A tyrosine on a helix of the target, a DMP19 family protein from Alkalimarinus sediminis, forms hydrogen bonds with the backbone along the CDR3 loop of our starting nanobody. Everything said here about structure and binding comes from computed predictions, with nothing measured.

Target sequence: MPNTTRLRHSIFVTCVRGVKPNMKNLLLSLSLLVSQFALGEGMDELIQKLENKQIEEWAFNYEFYEKIHGKVNPDVWPNYSSLNIAERYVALILDLEGQVNNGGFDQYYFNSYGDNAAEAVMALRAIGANSVAKMLVESFSVFPNSKPSPDRWVRQAQLEKIGESGNEKLSKLDDQFYEYPDNINALLSAYIISNRAQFE

Starting nanobody: EVQLVESGGGLVQAGGSLRLSCAASGFTISKSLSTWYRQAPGKEREWVAAIFANGRTTYADSVKGRFTISRDNSKNTVYLQMNSLKPEDTAVYYCNVLVYFSDAPMRQYWGQGTQVTVSS

That tyrosine is target Y113. Numbering runs sequentially along each chain, and residues belong to the binder unless labelled as the target's. CDR3 also lies against target Y62, Y65 and L94, while CDR1 and CDR2 reach target N102. Each step edits the incumbent, the best design so far. Edits come in pairs, so an outcome belongs to the pair.

We begin with T58E in CDR2 and Y100F in CDR3, which are predicted to be helpful. Position 58 has no stable contact before or after. F100 rests against target G98 and N102 as the tyrosine did, suggesting that the ring suffices there without a hydroxyl. The binder takes a different pose, and these contacts do not explain the gain. Both edits carry forward.

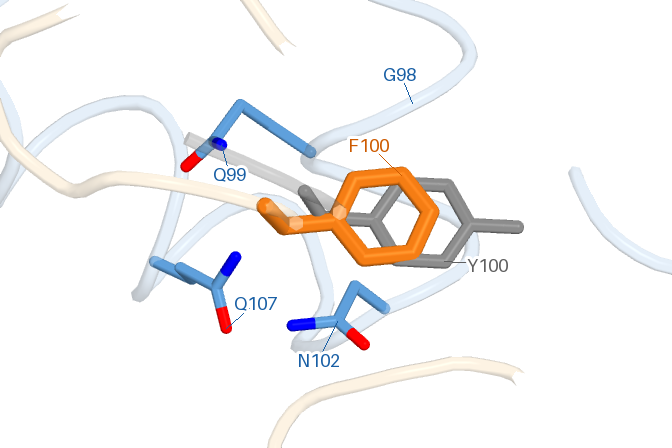
Y100F near target G98, Q99 and N102, with the old binder laid onto the new pose; the old side chain is gray, the new one orange and the target blue. Here and below, any dashes link polar atoms that lie close in one sampled model; the description keeps to bonds found in a majority of the models.

S32D in CDR1 and R107L in CDR3 are expected to hurt. Serine and aspartate alike only graze target N102. R107 brushes target Y62, whereas the leucine settles against target I11 in a different pose. A new hydrophobic contact is no guarantee of progress, and the incumbent stays.

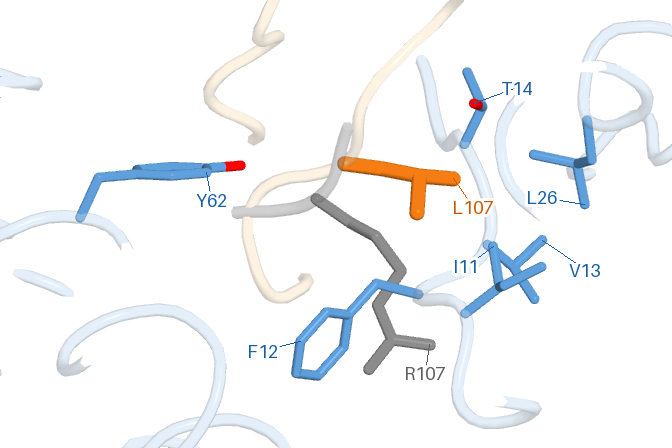
R107L with target I11, F12 and Y62.

With F101Y and S102P, both in CDR3, the nanobody is less likely to bind, by the model. The backbone bonds from position 101 to target Y113 and from 102 to target S112 survive. The pose shifts, however, and proline loses the serine's packing against target N111. Its rigid ring may suit this stretch poorly.

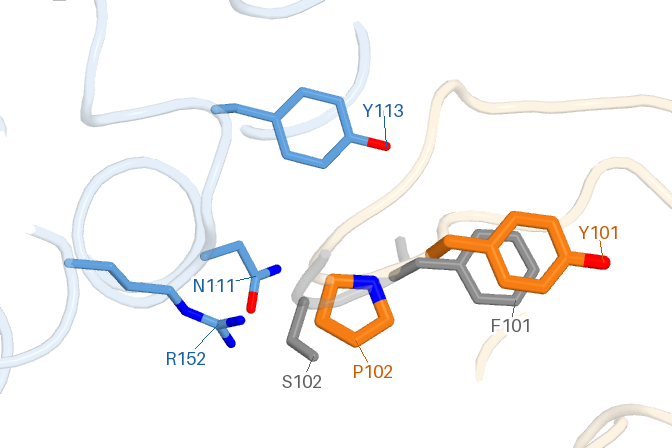
S102P and F101Y beside target N111, Y113 and R152.

The next step, R56K in CDR2 with D103G in CDR3, is predicted to be very harmful. In the incumbent, R56 lies against target L7, and D103 lightly touches target W77, S112 and R152. The variant cannot be placed with confidence. Glycine may loosen the loop, but we have no reliable new contacts to inspect.

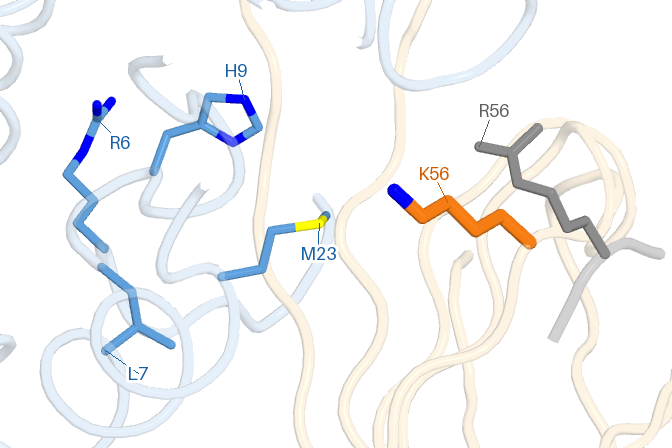
R56K near target R6, L7 and H9.

Enlarging two CDR1 residues, through S32Y and L33F, is expected to hurt. Tyrosine makes no more of target N102 than serine does, and position 33 trades target F12 for I11. As the pose shifts, F52 also loses target F12 and S102 loses target N111. The extra bulk seems to rearrange contacts without enriching them.

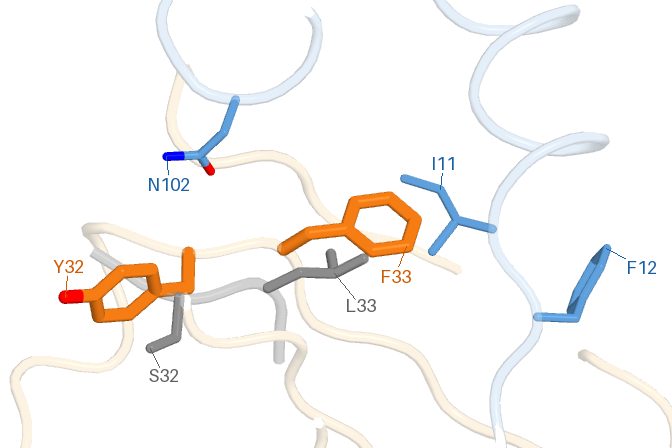
L33F and S32Y with target I11, F12 and N102.

F100Y and S102R in CDR3 make binding less likely, by the model. The restored tyrosine still covers target G98 and N102, though the pose differs. R102 keeps the backbone bond to target S112 but moves its packing from target N111 to R152. Two positive charges now sit close together, a plausible cost.

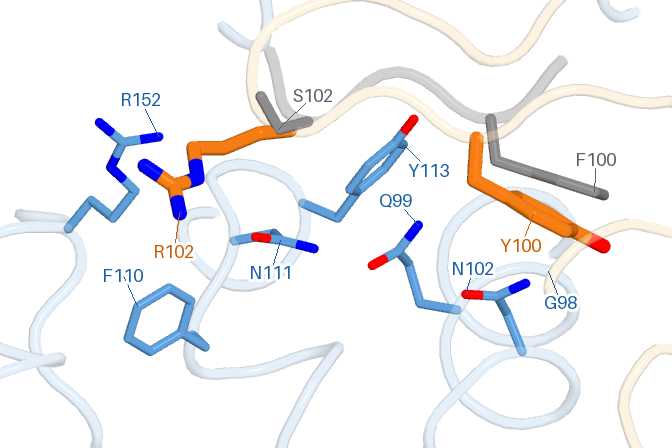
S102R and F100Y near target G98, N102, N111 and R152.

D103I and P105Y, again in CDR3, are expected to hurt badly. D103 has only glancing contacts, but P105 nestles against target Y65, H69 and W77, and the variant has no trustworthy pose. Proline offers these rings a compact nonpolar surface while fixing the loop's bend, and tyrosine may fail at both jobs.

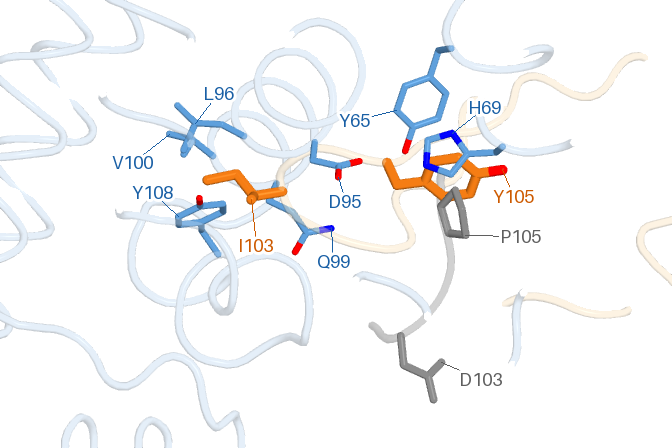
P105Y and D103I, laid onto the earlier design's pose, near target Y65, H69 and Q99.

The CDR3 pair F100S and M106L is predicted to be very harmful. Serine hydrogen-bonds to target Q99 but gives up the ring's packing on target G98 and N102. M106 packs against target Y65 and L94, with a backbone bond to the former; leucine, in a different pose, only skims them and their neighbours. Perhaps this pocket needs methionine's long, unbranched chain.

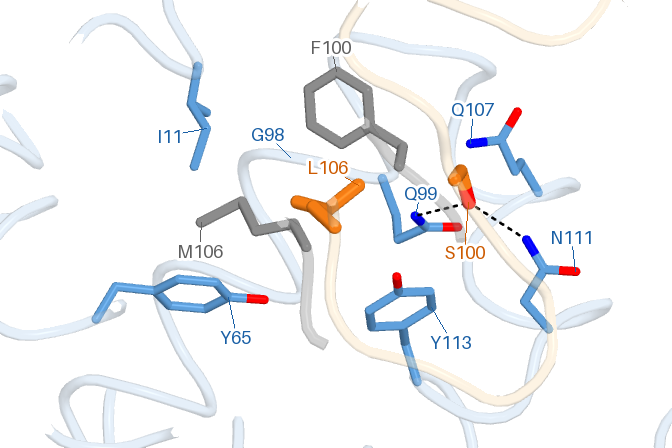
M106L and F100S with target Y65, G98, Q99 and Y113.

F52R in CDR2 with Q108N in CDR3 is less likely to bind, by the model. Position 52 leaves target F12 for target N101, N102 and Y178, bonding to the backbone of the first. The shorter N108 keeps the glutamine's packing and backbone bond with target Y62 but no longer reaches target L30. S102 also loses target N111 as the pose shifts. The new polar contact apparently does not repay these losses.

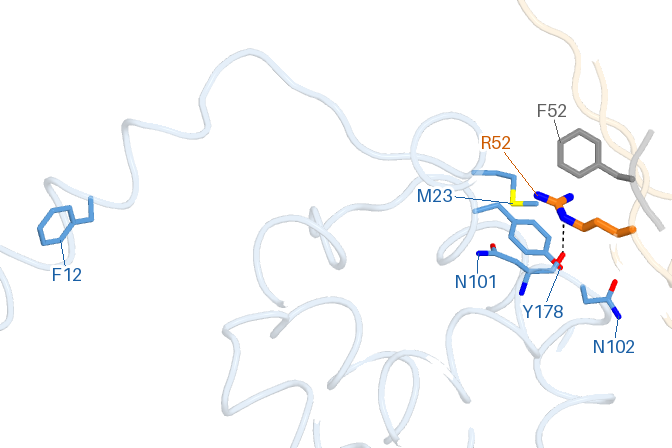
F52R among target F12, N101, N102 and Y178.

F101Y returns, now with A104G in CDR3, and the pair is expected to hurt. Both positions keep their backbone bonds to target Y113. In the shifted pose, W47 gains target L28, F100 gains target Q99, F52 exchanges target F12 for M23, and S102 loses target N111. These trades give no clear explanation, though glycine may make the loop too flexible.

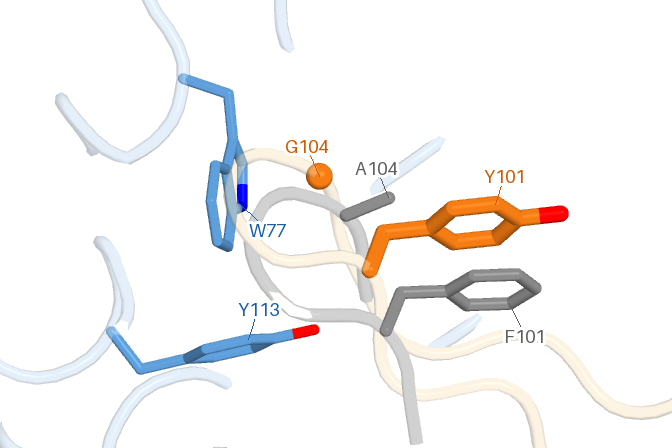
F101Y and A104G beside target W77 and Y113.

K31Q in CDR1 and Y59V in CDR2 are predicted to be harmless, with no real gain. The backbone bond from position 31 to target N102 fades to a light touch, and position 59 has no lasting contact either way. A shift brings L33, A50 and E58 onto target L27 while F52 leaves target F12. Gains and losses seem to cancel, and the incumbent stays.

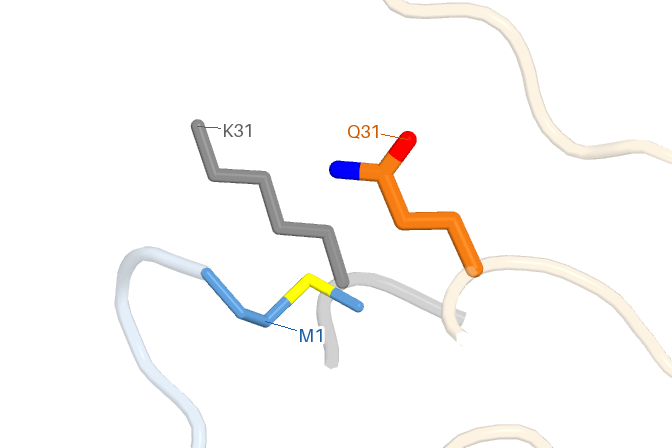
K31Q with target M1.

With S102L and R107F in CDR3, binding is far less likely, by the model. The incumbent's S102 lies against target N111 and bonds to target S112, while R107 grazes target Y62. No dependable pose emerges for the variant. Leucine may fit the polar surroundings of position 102 poorly, but the phenylalanine could also be responsible.

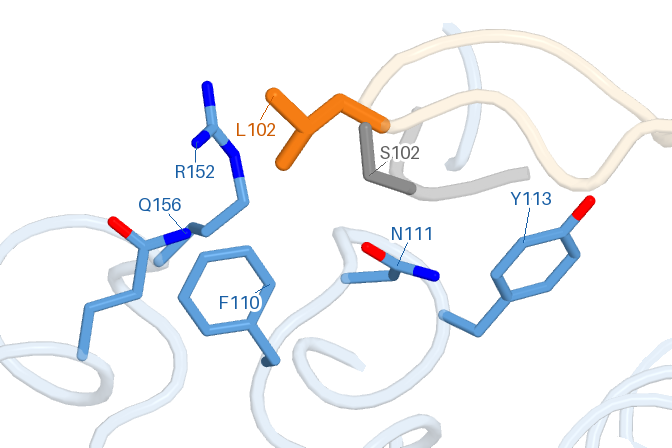
S102L near target N111, Y113 and R152.

A53G in CDR2, combined with F101Y, is expected to help. Alanine only brushes target N102, whereas glycine forms a backbone hydrogen bond to it, perhaps because losing the methyl allows a closer approach. Y101 retains the backbone bond to target Y113. The pose shifts: framework W47 gains target K24 and L28, F52 moves from target F12 to N101, and S102 loses target N111. F101Y has appeared in two losing pairs, which makes A53G a tempting explanation, but neither edit is tested alone. Both join the incumbent.

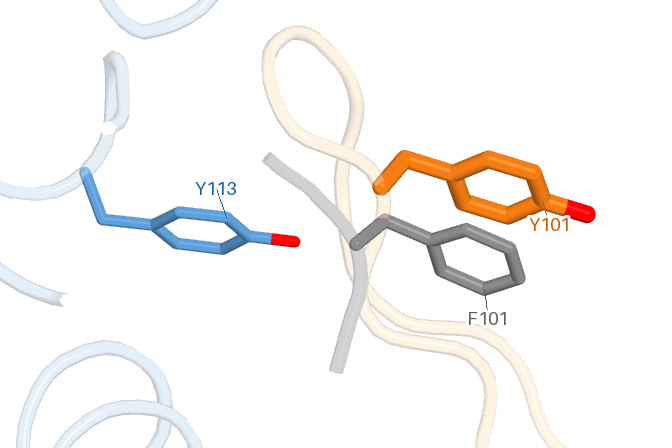
F101Y beside target Y113.

K31Y in CDR1 and S102E in CDR3 are predicted to be harmful. Y31 turns a faint contact with target N102 into a backbone bond and packs on target T5 and L7. E102 keeps the bond to target S112 and adds salt bridges to target R6 and R152, while W110 gains target L30 and L32. Yet W47 loses target K24, R56 its bond to target N101, and E58 its packing on target M23. Those losses may outweigh the attractive new contacts. Both charges have now fared poorly at position 102, so repulsion is at most part of the story there.

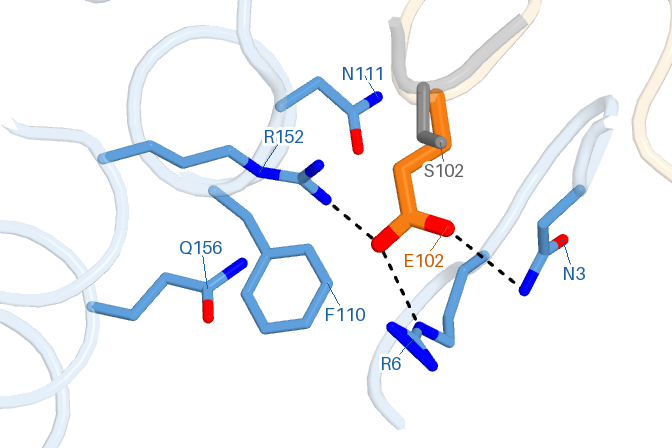
S102E with target N3, R6, N111 and R152.

F52Q in CDR2 and M106R in CDR3 are expected to hurt severely. Glutamine bonds to the backbone of target N101 but surrenders the ring's packing on target L27, N101 and N102. Arginine abandons methionine's seat among target Y62, Y65 and L94 and its backbone bonds to target Y65 and Y113, merely brushing target S29 and Y62. A charged group probably suits that nonpolar pocket poorly. Elsewhere R56 gains a salt bridge to target D175, but W47 slips off target K24 and L28.

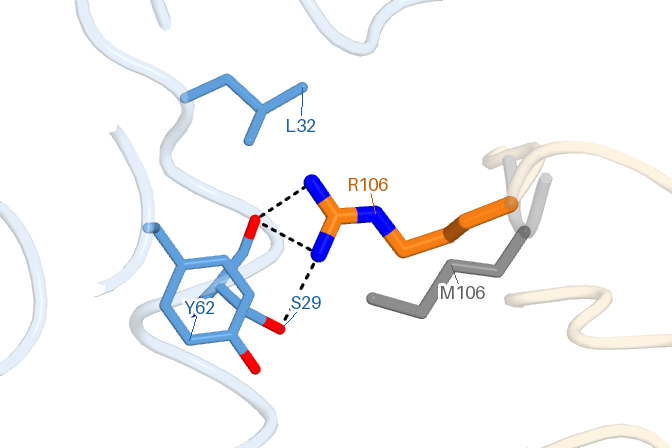
M106R near target S29, L32 and Y62, with the old binder laid onto the new pose.

E58R in CDR2 with S102G in CDR3 is much less likely to bind, by the model. E58 packs against target M23, whereas arginine makes only faint contacts elsewhere, including target W58 and E97. G102 still bonds to target S112. Although E44 gains a salt bridge to target K49, W47 leaves target K24 and L28 for E56, and R56 loses the backbone of target N101. The charge reversal may unsettle this side of the interface, or glycine may loosen CDR3.

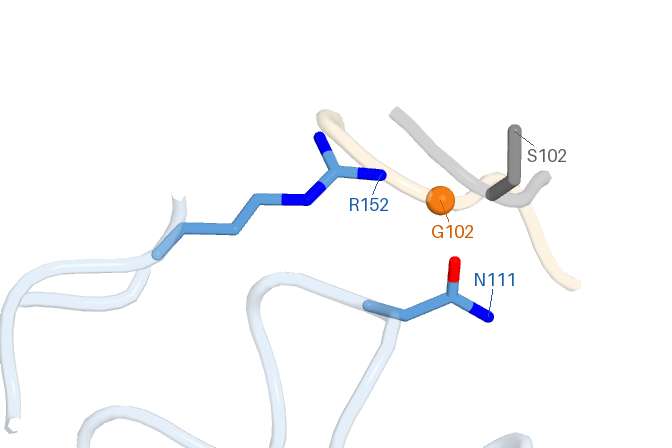
S102G near target N111 and R152, with the old binder laid onto the new pose.

The best design overall carries A53G, T58E, Y100F and F101Y. By the model, it is far more likely to bind than the start, though confidence in its interface is only moderate.

Final nanobody: EVQLVESGGGLVQAGGSLRLSCAASGFTISKSLSTWYRQAPGKEREWVAAIFGNGRTEYADSVKGRFTISRDNSKNTVYLQMNSLKPEDTAVYYCNVLVFYSDAPMRQYWGQGTQVTVSS

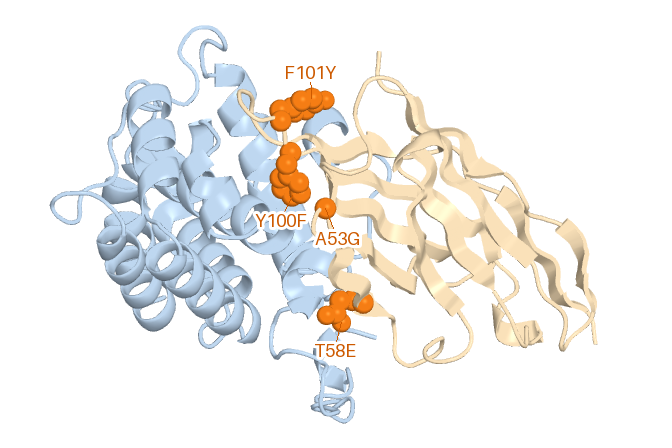
The final complex, with the target pale blue, the binder pale orange and the side chains that differ from the start as orange spheres.

For this target, the predictions favor a CDR3 that bonds through its backbone to target S112 and Y113 at positions 101, 102 and 104, and to target Y62 at 108. They favor an aromatic ring at 100 over target G98 and N102, serine at 102, aspartate at 103, compact proline at 105 against target Y65, H69 and W77, and flexible, nonpolar methionine at 106 among target Y62, Y65 and L94.

Outside CDR3, they favor glycine at 53 beside target N102, arginine at 56 bonding to target N101, and glutamate at 58 against target M23. Hydrophobic L33, W47 and F52 cover the patch around target L27. With the caution that every edit has a partner, the predictions argue against polar replacements for F52 or F100, branching or charge at 106, bulk at 32, 33 or 105, replacing S102 or D103, and new salt bridges won at the expense of existing packing.